The surface of alphaproteobacterial BamE covered by this nanobody brings together helices, strands and loops. Tyrosines and phenylalanines form an aromatic patch, accompanied by polar glutamines, acidic glutamates and a loop proline. BamE is part of the machinery that assembles outer membrane proteins.

Target sequence: MRHALIITAAAMALAACATSEGYRQQTEQFLGAHADTLIVEFGSPMSRDRLSDGSEVWTYQSRERRFQPGGYRSVPRERRITYRDSEGRRRERTEQYTDTVYEPPREWTVECETRFILSPDRRVTDFRFQGEGCVAPEIY

Starting nanobody: QLQLVESGGGLVQAGGSMRLSCAASRNIKYFEVGWHRQAPGKQRELVAKIFGTSFDYADSVKGRFTISRDNTKNTVYLQMNSLKVEDTAVYYCAALNFMRSKEYWGQGTQVTVSS

Computed backbone of the complex, before any changes:
Amino acid sequence: MRHALIITAAAMALAACATSEGYRQQTEQFLGAHADTLIVEFGSPMSRDRLSDGSEVWTYQSRERRFQPGGYRSVPRERRITYRDSEGRRRERTEQYTDTVYEPPREWTVECETRFILSPDRRVTDFRFQGEGCVAPEIY
Amino acid sequence: QLQLVESGGGLVQAGGSMRLSCAASRNIKYFEVGWHRQAPGKQRELVAKIFGTSFDYADSVKGRFTISRDNTKNTVYLQMNSLKVEDTAVYYCAALNFMRSKEYWGQGTQVTVSS
């Protein structure tokens, strides 16, 4: 009896991903918090806007520059080679080899904008966020 | 405001073990907490970090160092085993909130590994 051993990568658990749902879960913990809590935890907002009903919108922004240096990467490849066997006949075979390819450096920016809605007595009643940088580990 | 205080550093012989502590002045559940180190004449480098149940290590310390946290004590630990002379540095605790808007640093603790 033969079974193909499928090795599941349990080691992937050590690299738990940050997700937008995780960001939402972390941010929702501040619902009902006083604005002073936002200052203590996150510092002063980038901007504060007052709405006509006396509520406020506090905007936080983050920018993270990502950089991947350039370099060379090994890539598996195949080629056909011709040789003569022990009887002098021309034969072909597939040869596995490692190629080296150049990858240029990459630089990009991820952003996250988070807006807290504050009641007139400066308590968080709602929030919105947008951007590729709005990620955090999910809470169990 | 968040204050971070490192402790547990000192002199240790190569091959020995040491545990560093980073005590926070309040709850750190919203924070990514990291240990960094700076050897004389070198740039500061990340050693290990923990956020929630996620953690990561620099290649130079994998298998030897373990980061952990105790939220009931607002403390993050760095267990350092199989210490090498190259591990000699000032070790700093740093905390970065999940919005990445504010970063806090401790004053550091000296770790000296003698041969």
């Amino acid at each position: 009896m033969r079974h193909a051993l499928i090795i599941t990568a349990a080691a992937m658990a050590l690299a738990a991903c940050a997700t937008s749902e995780g960001y939402r879960q972390q941010t929702e913990q501040f619902l009902g918090a006083h604005a002073d809590t936002l200052i203590v935890e996150f510092g002063s907002p980038m901007s504060r806007d007052r709405l006509s009903d006396g509520s406020e919108v506090w905007t936080y922004q983050s920018r993270e520059r990502r950089f991947q240096p350039g370099g060379y990467r090994s890539v598996p490849r195949e080629r056909r080679i011709t040789y003569r066997d022990s009887e002098g006949r021309r034969r072909e075979r597939t040869e596995q080899y490692t190629d080296t390819v150049y990858e240029p450096p990459r630089e990009w920016t991820v952003e996250c904008e988070t807006r807290f809605i504050l009641s007139p007595d400066r308590r968080v009643t709602d929030f919105r966020f947008q951007g590729e940088g709005c990620v955090a580990p999910e809470i169990y | 405001q968040l204050q971070l205080v490192e402790s547990g550093g000192g002199l240790v012989q190569a091959g020995g073990s040491m545990r560093l502590s980073c005590a926070a002045s309040r709850n750190i559940k919203y924070f990514e907490v990291g240990w960094h180190r700076q050897a004389p004449g070198k740039q500061r480098e990340l050693v290990a970090k923990i956020f929630g149940t996620s953690f990561d290590y620099a290649d130079s310390v994998k298998g030897r160092f373990t980061i952990s946290r105790d939220n009931t004590k607002n403390t993050v630990y760095l267990q350092m085993n199989s210490l090498k002379v190259e591990d000699t540095a000032v070790y700093y605790c740093a905390a970065l909130n999940f919005m990445r808007s504010k970063e806090y640093w401790g004053q550091g603790t000296q770790v000296t590994v003698s041969s």

Residues are numbered sequentially along each chain, not by an antibody scheme. All structures here are computed, and the effects on binding are predictions that no experiment has tested.

The starting design, which is the first lead, engages mainly through CDR3. Its Phe98 and Met99 cover the aromatic patch, while Asn97 and Ser101 hydrogen-bond to the backbone of target Glu41 and Phe42, respectively. Binder Arg26 and Arg100 form salt bridges with target Glu41 and Glu64, and Phe51 of CDR2 rests on target Ala136 and Pro137.

Tyr30Val + Phe98Ser + Ser101Asp is expected to hurt binding greatly. In the current lead, Tyr30 of CDR1 only grazes BamE, but Phe98 lies against target Tyr23, Gln26, Thr27, Phe30 and Phe42. Serine gives up that broad nonpolar face, and aspartate brings a charge to a backbone-contacting position. Either could be costly, though the variant has no reliable pose to inspect.

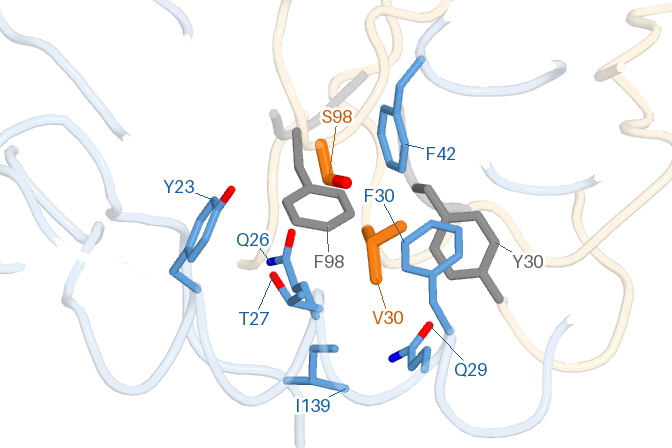
Phe98Ser and Tyr30Val near target Tyr23, Gln26, Phe30 and Phe42, with old side chains gray, new ones orange and target residues blue. Dashes in these pictures mark polar contacts in a single prediction; only those that persist from model to model count as bonds in the text.

Phe55Met + Asn97Leu + Arg100Lys is also expected to hurt, though less severely. Phe55 in CDR2 has no steady partner in the current lead, and lysine keeps the charge that suits target Glu64. Leucine cannot make the side-chain hydrogen bonds of Asn97, a possible cause that the variant's uncertain placement leaves unconfirmed.

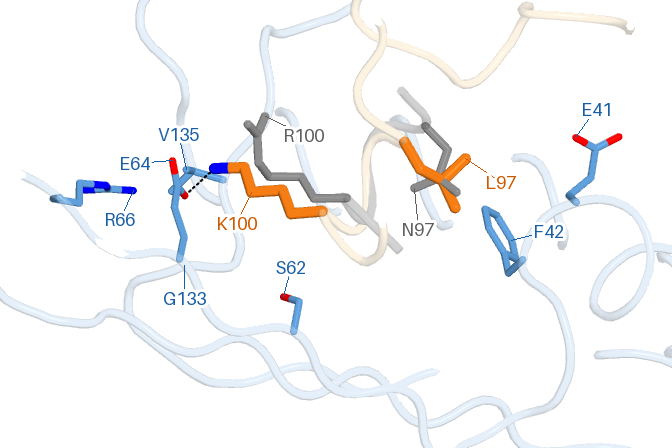
Arg100Lys and Asn97Leu with target Glu41, Phe42, Glu64 and Arg66.

Pairing Met99Phe + Ser101Arg is expected to hurt badly. The flexible Met99 fits among target Tyr23, Phe42, Tyr60, Thr114 and Phe116. A rigid ring may fit less well there, and arginine may crowd the backbone that the small Ser101 approaches. No dependable complex emerges to separate these possibilities.

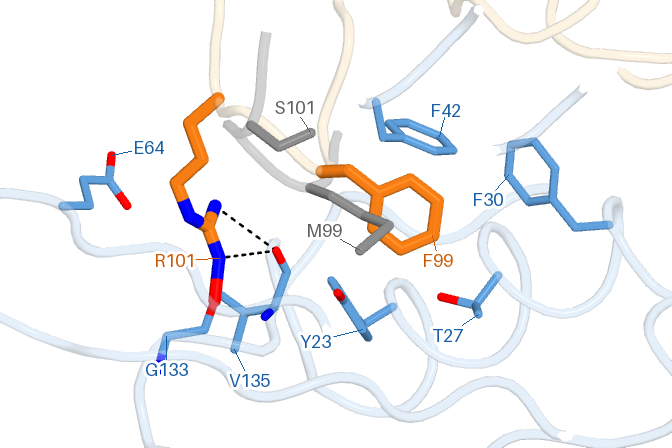
Met99Phe and Ser101Arg with target Tyr23, Phe30, Phe42 and Glu64.

Arg100Asn + Ser101Phe is expected to hurt considerably. Asparagine has no charge to pair with target Glu64, and phenylalanine has no hydroxyl to offer the backbone of target Phe42. The new contacts are uncertain, but CDR3 plausibly loses polar anchoring. The starting design remains the current lead.

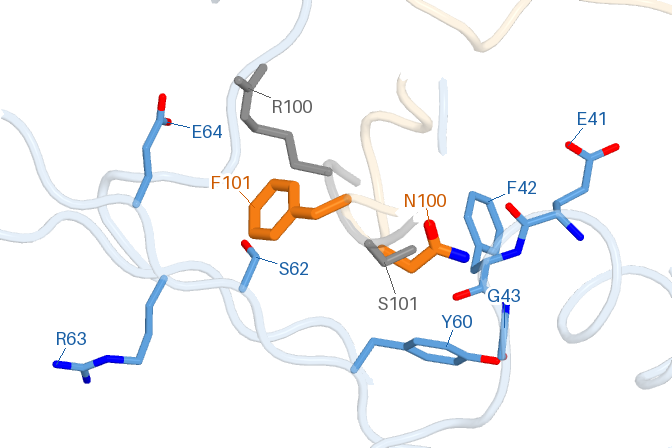
Ser101Phe and Arg100Asn laid onto the earlier design's pose, beside target Phe42, Tyr60 and Glu64.

Tyr30Phe + Phe98Leu is expected to help greatly, and becomes the current lead. Where Tyr30 only brushes target Gln26 and Gln29, binder Phe30 settles against target Gln29 and Phe30, perhaps because it has no hydroxyl to bury. Leu98 keeps target Tyr23, Gln26 and Phe42 but no longer reaches Thr27 or Phe30. Elsewhere, binder Ser54 gains contact with target Pro137, while Asn97 loses its hydrogen bond. Both mutations are carried forward, and their separate contributions are unknown.

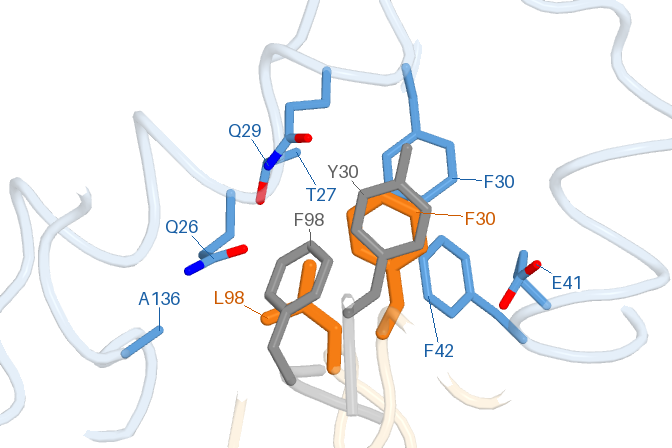
Phe98Leu and Tyr30Phe with target Gln26, Gln29, Phe30 and Phe42.

On this background, Phe55Leu + Asp56Trp + Leu98Ser is expected to hurt severely. In the current lead, Phe55 touches target Ala13, Asp56 has no steady partner, and Leu98 covers part of the aromatic patch. Serine probably leaves that patch poorly covered, although the variant cannot be placed reliably and the CDR2 mutations may contribute.

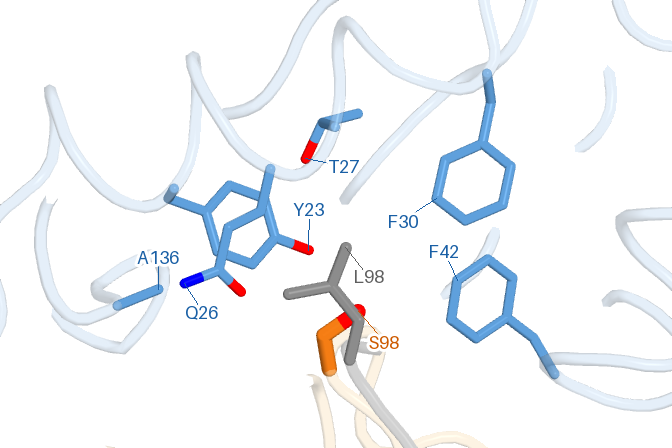
Leu98Ser with target Tyr23, Gln26, Phe30 and Phe42.

Phe55Thr + Asn97Glu is expected to hurt a great deal. Threonine removes the ring that meets target Ala13. Glutamate replaces a neutral residue lying against target Phe42, and might be repelled by the neighboring Glu41. With no settled pose, this remains a chemical inference.

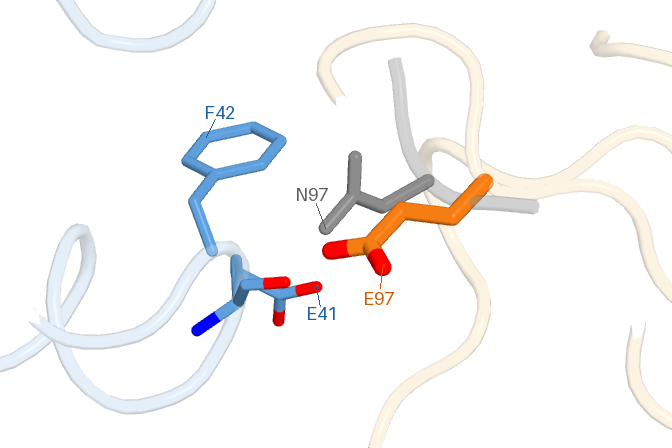
Asn97Glu beside target Glu41 and Phe42.

In CDR1, Phe30Tyr + Phe31Tyr is expected to hurt substantially. Each mutation adds only a hydroxyl, one to the ring resting on target Gln29 and Phe30, the other to a ring that skims target Glu41. Burying a hydroxyl without a partner can be expensive, but the modeled complex is too uncertain to show whether that happens here.

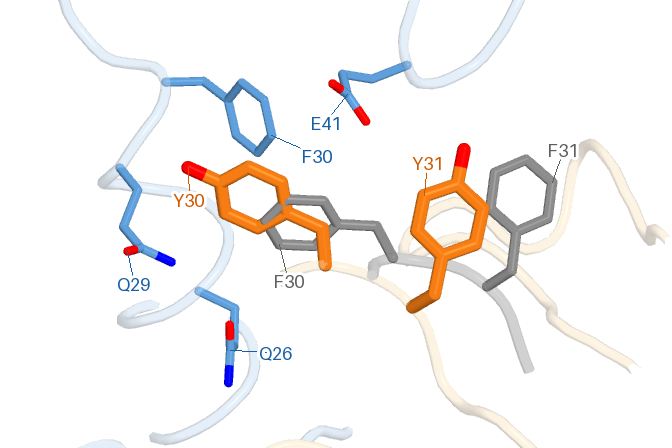
Binder mutations Phe30Tyr and Phe31Tyr with target Gln26, Gln29, Phe30 and Glu41.

Phe30Tyr + Met99Ile + Ser101Ile is expected to hurt greatly. Tyr30 keeps the partners of the phenylalanine it replaces, but the CDR3 contacts change. Ile99 loses target Tyr23 and Phe116 and gains a backbone hydrogen bond with target Ser62. Ile101 trades the serine's hydrogen bond for contact with target Tyr60, Gln61 and Ser62, and binder Leu98 loses target Phe42. The loop appears drawn toward the strand at the expense of the aromatic patch.

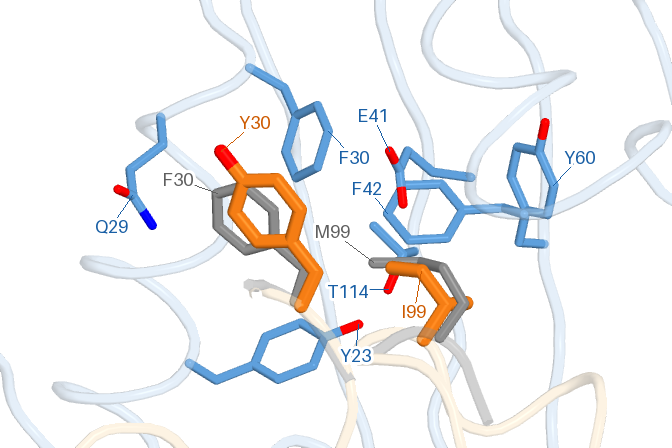
Binder mutations Met99Ile and Phe30Tyr with target Tyr23, Phe30, Phe42 and Tyr60.

Phe31Asn + Leu98Phe is expected to help, and both mutations pass into the current lead. The restored Phe98 regains target Thr27 and Phe30, suggesting that a ring fills this site more completely than leucine. Binder Asn97 recovers its hydrogen bond to the backbone of target Glu41, a residue that binder Phe30 now also contacts. Asn31 stays as marginal as its predecessor, though it may still contribute.

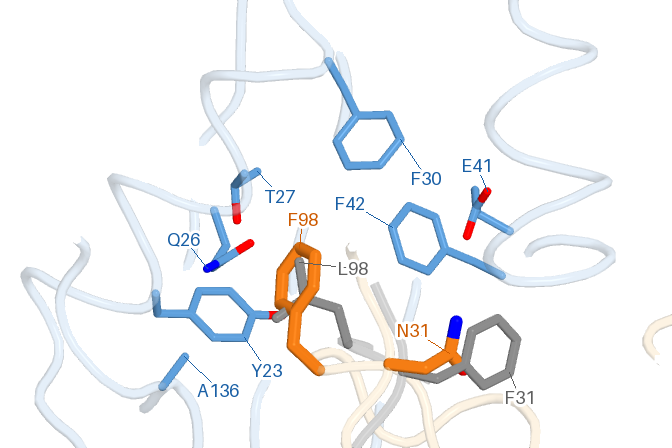
Leu98Phe and Phe31Asn with target Tyr23, Thr27, Phe30, Glu41 and Phe42.

Lys29Glu + Phe55Ser is expected to hurt badly. Lys29 in CDR1 hydrogen-bonds to target Gln29 and Phe55 touches target Ala13, whereas neither replacement holds a steady contact. The nanobody shifts, separating its Arg26, Phe30 and Ser54 from their packing against target Val40, Glu41 and Pro137, respectively. Contacts outside CDR3 may therefore help set the orientation of the whole binder.

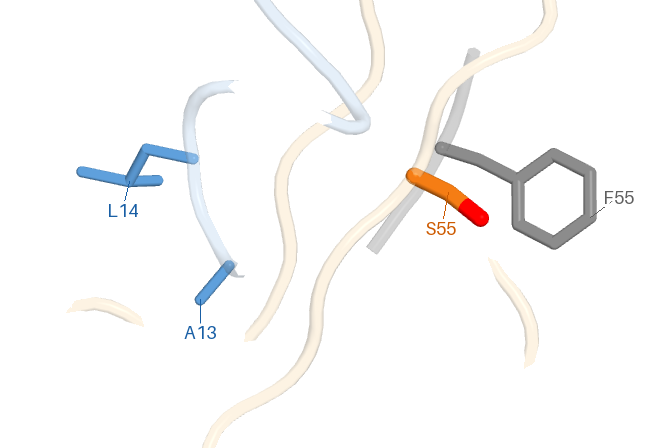
Phe55Ser with target Ala13 and Leu14.

Together, Phe30Tyr + Phe51Met + Phe55Tyr are expected to hurt severely. Met51 retains target Pro137 but loses the ring's contact with target Gln26, and Tyr55 lets go of target Ala13. Thinner CDR2 packing may explain the result. Tyr30 keeps the same neighbors, so any cost of its hydroxyl is not evident from the contacts.

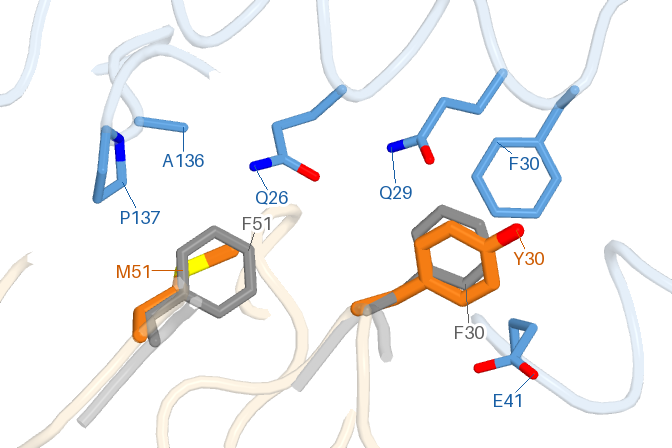
Binder mutations Phe30Tyr and Phe51Met with target Gln26, Gln29, Phe30 and Pro137.

Phe51Asn + Phe98Asn is expected to hurt a great deal. In the current lead both rings meet target Gln26, with Phe51 extending to target Pro137 and Phe98 across the aromatic patch. Small amides cover less surface and are harder to strip of water, which may be why the variant finds no convincing pose.

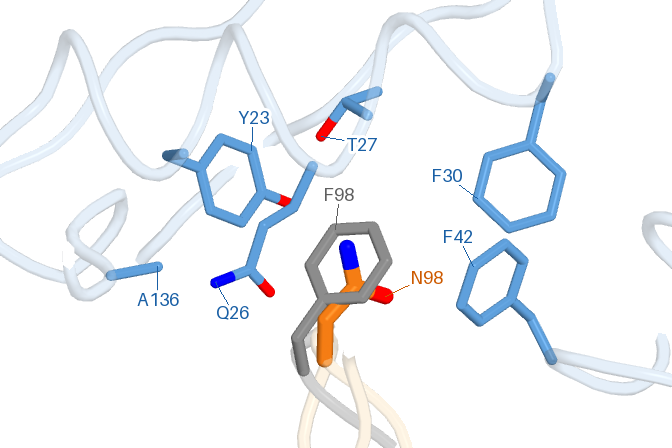
Phe98Asn with target Tyr23, Gln26, Thr27, Phe30 and Phe42.

Phe51Tyr + Asn97Met is expected to hurt considerably. Tyrosine adds a polar group to the ring lying against target Gln26 and Pro137, while methionine removes the amide that bonds to the backbone of target Glu41. Either mismatch could matter, and the uncertain complex does not distinguish them.

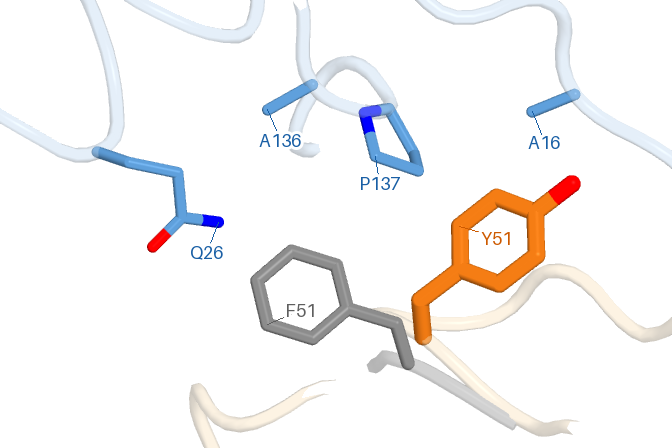
Phe51Tyr laid onto the earlier design's pose, near target Ala16, Gln26, Ala136 and Pro137.

Ser54Met + Met99Ile + Lys102Val is expected to help, and all three mutations are kept. Met54 meets target Pro137 as serine does, possibly offering the proline more nonpolar surface. Ile99 holds target Tyr23, Phe42 and Tyr60 but gives up Thr114 and Phe116, and Val102 only skims target Phe42 and Gly43, against which lysine rests. These lighter contacts do not readily explain the gain. They do suggest that isoleucine can be accommodated at position 99, here with binder Phe30 and Ser101 intact.

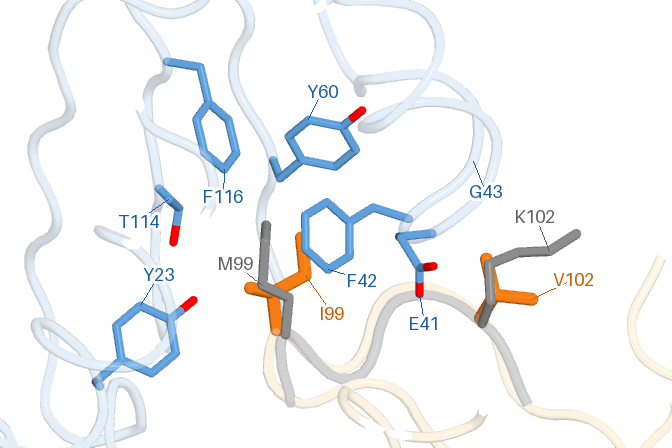
Met99Ile and Lys102Val with target Tyr23, Phe42, Gly43 and Tyr60.

This variant is the best overall and is predicted to bind far better than the starting design. It differs from the start by Tyr30Phe + Phe31Asn + Ser54Met + Met99Ile + Lys102Val, and its interface is modeled with confidence.

Final nanobody: QLQLVESGGGLVQAGGSMRLSCAASRNIKFNEVGWHRQAPGKQRELVAKIFGTMFDYADSVKGRFTISRDNTKNTVYLQMNSLKVEDTAVYYCAALNFIRSVEYWGQGTQVTVSS

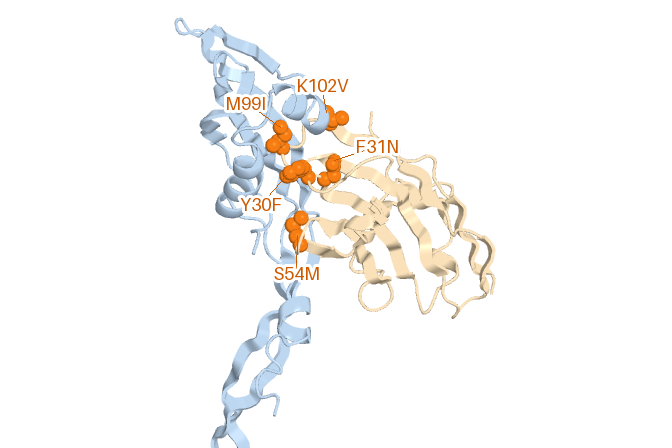
The whole final complex, with BamE pale blue, the nanobody pale orange and the side chains that differ from the start as orange spheres.

The predictions favor a binder that covers BamE's aromatic patch with nonpolar side chains and surrounds it with matched polar contacts. Because every variant combines mutations, each positional preference is an inference. At the center, binder position 98 favors phenylalanine, with leucine tolerated, and position 99 accepts methionine or isoleucine against target Tyr23, Phe42 and Tyr60. Phenylalanine is also favored at binder positions 30, 51 and 55, which in the final model meet target Gln29 and Phe30, Gln26 and Pro137, and Ala15, respectively. Binder positions 31, 54 and 102 allow change.

Around this core, the models favor the compact, neutral Asn97 and Ser101 for hydrogen bonds to the target backbone. They retain binder Arg26 and Arg100 opposite target Glu41 and Glu64, and binder Lys29 beside target Gln29. The mutations they suggest avoiding in the binder are small polar residues at 98, bulk or charge at 101, loss of the amide at 97, acidic residues at 29 or 97, and tyrosine in place of the interface phenylalanines.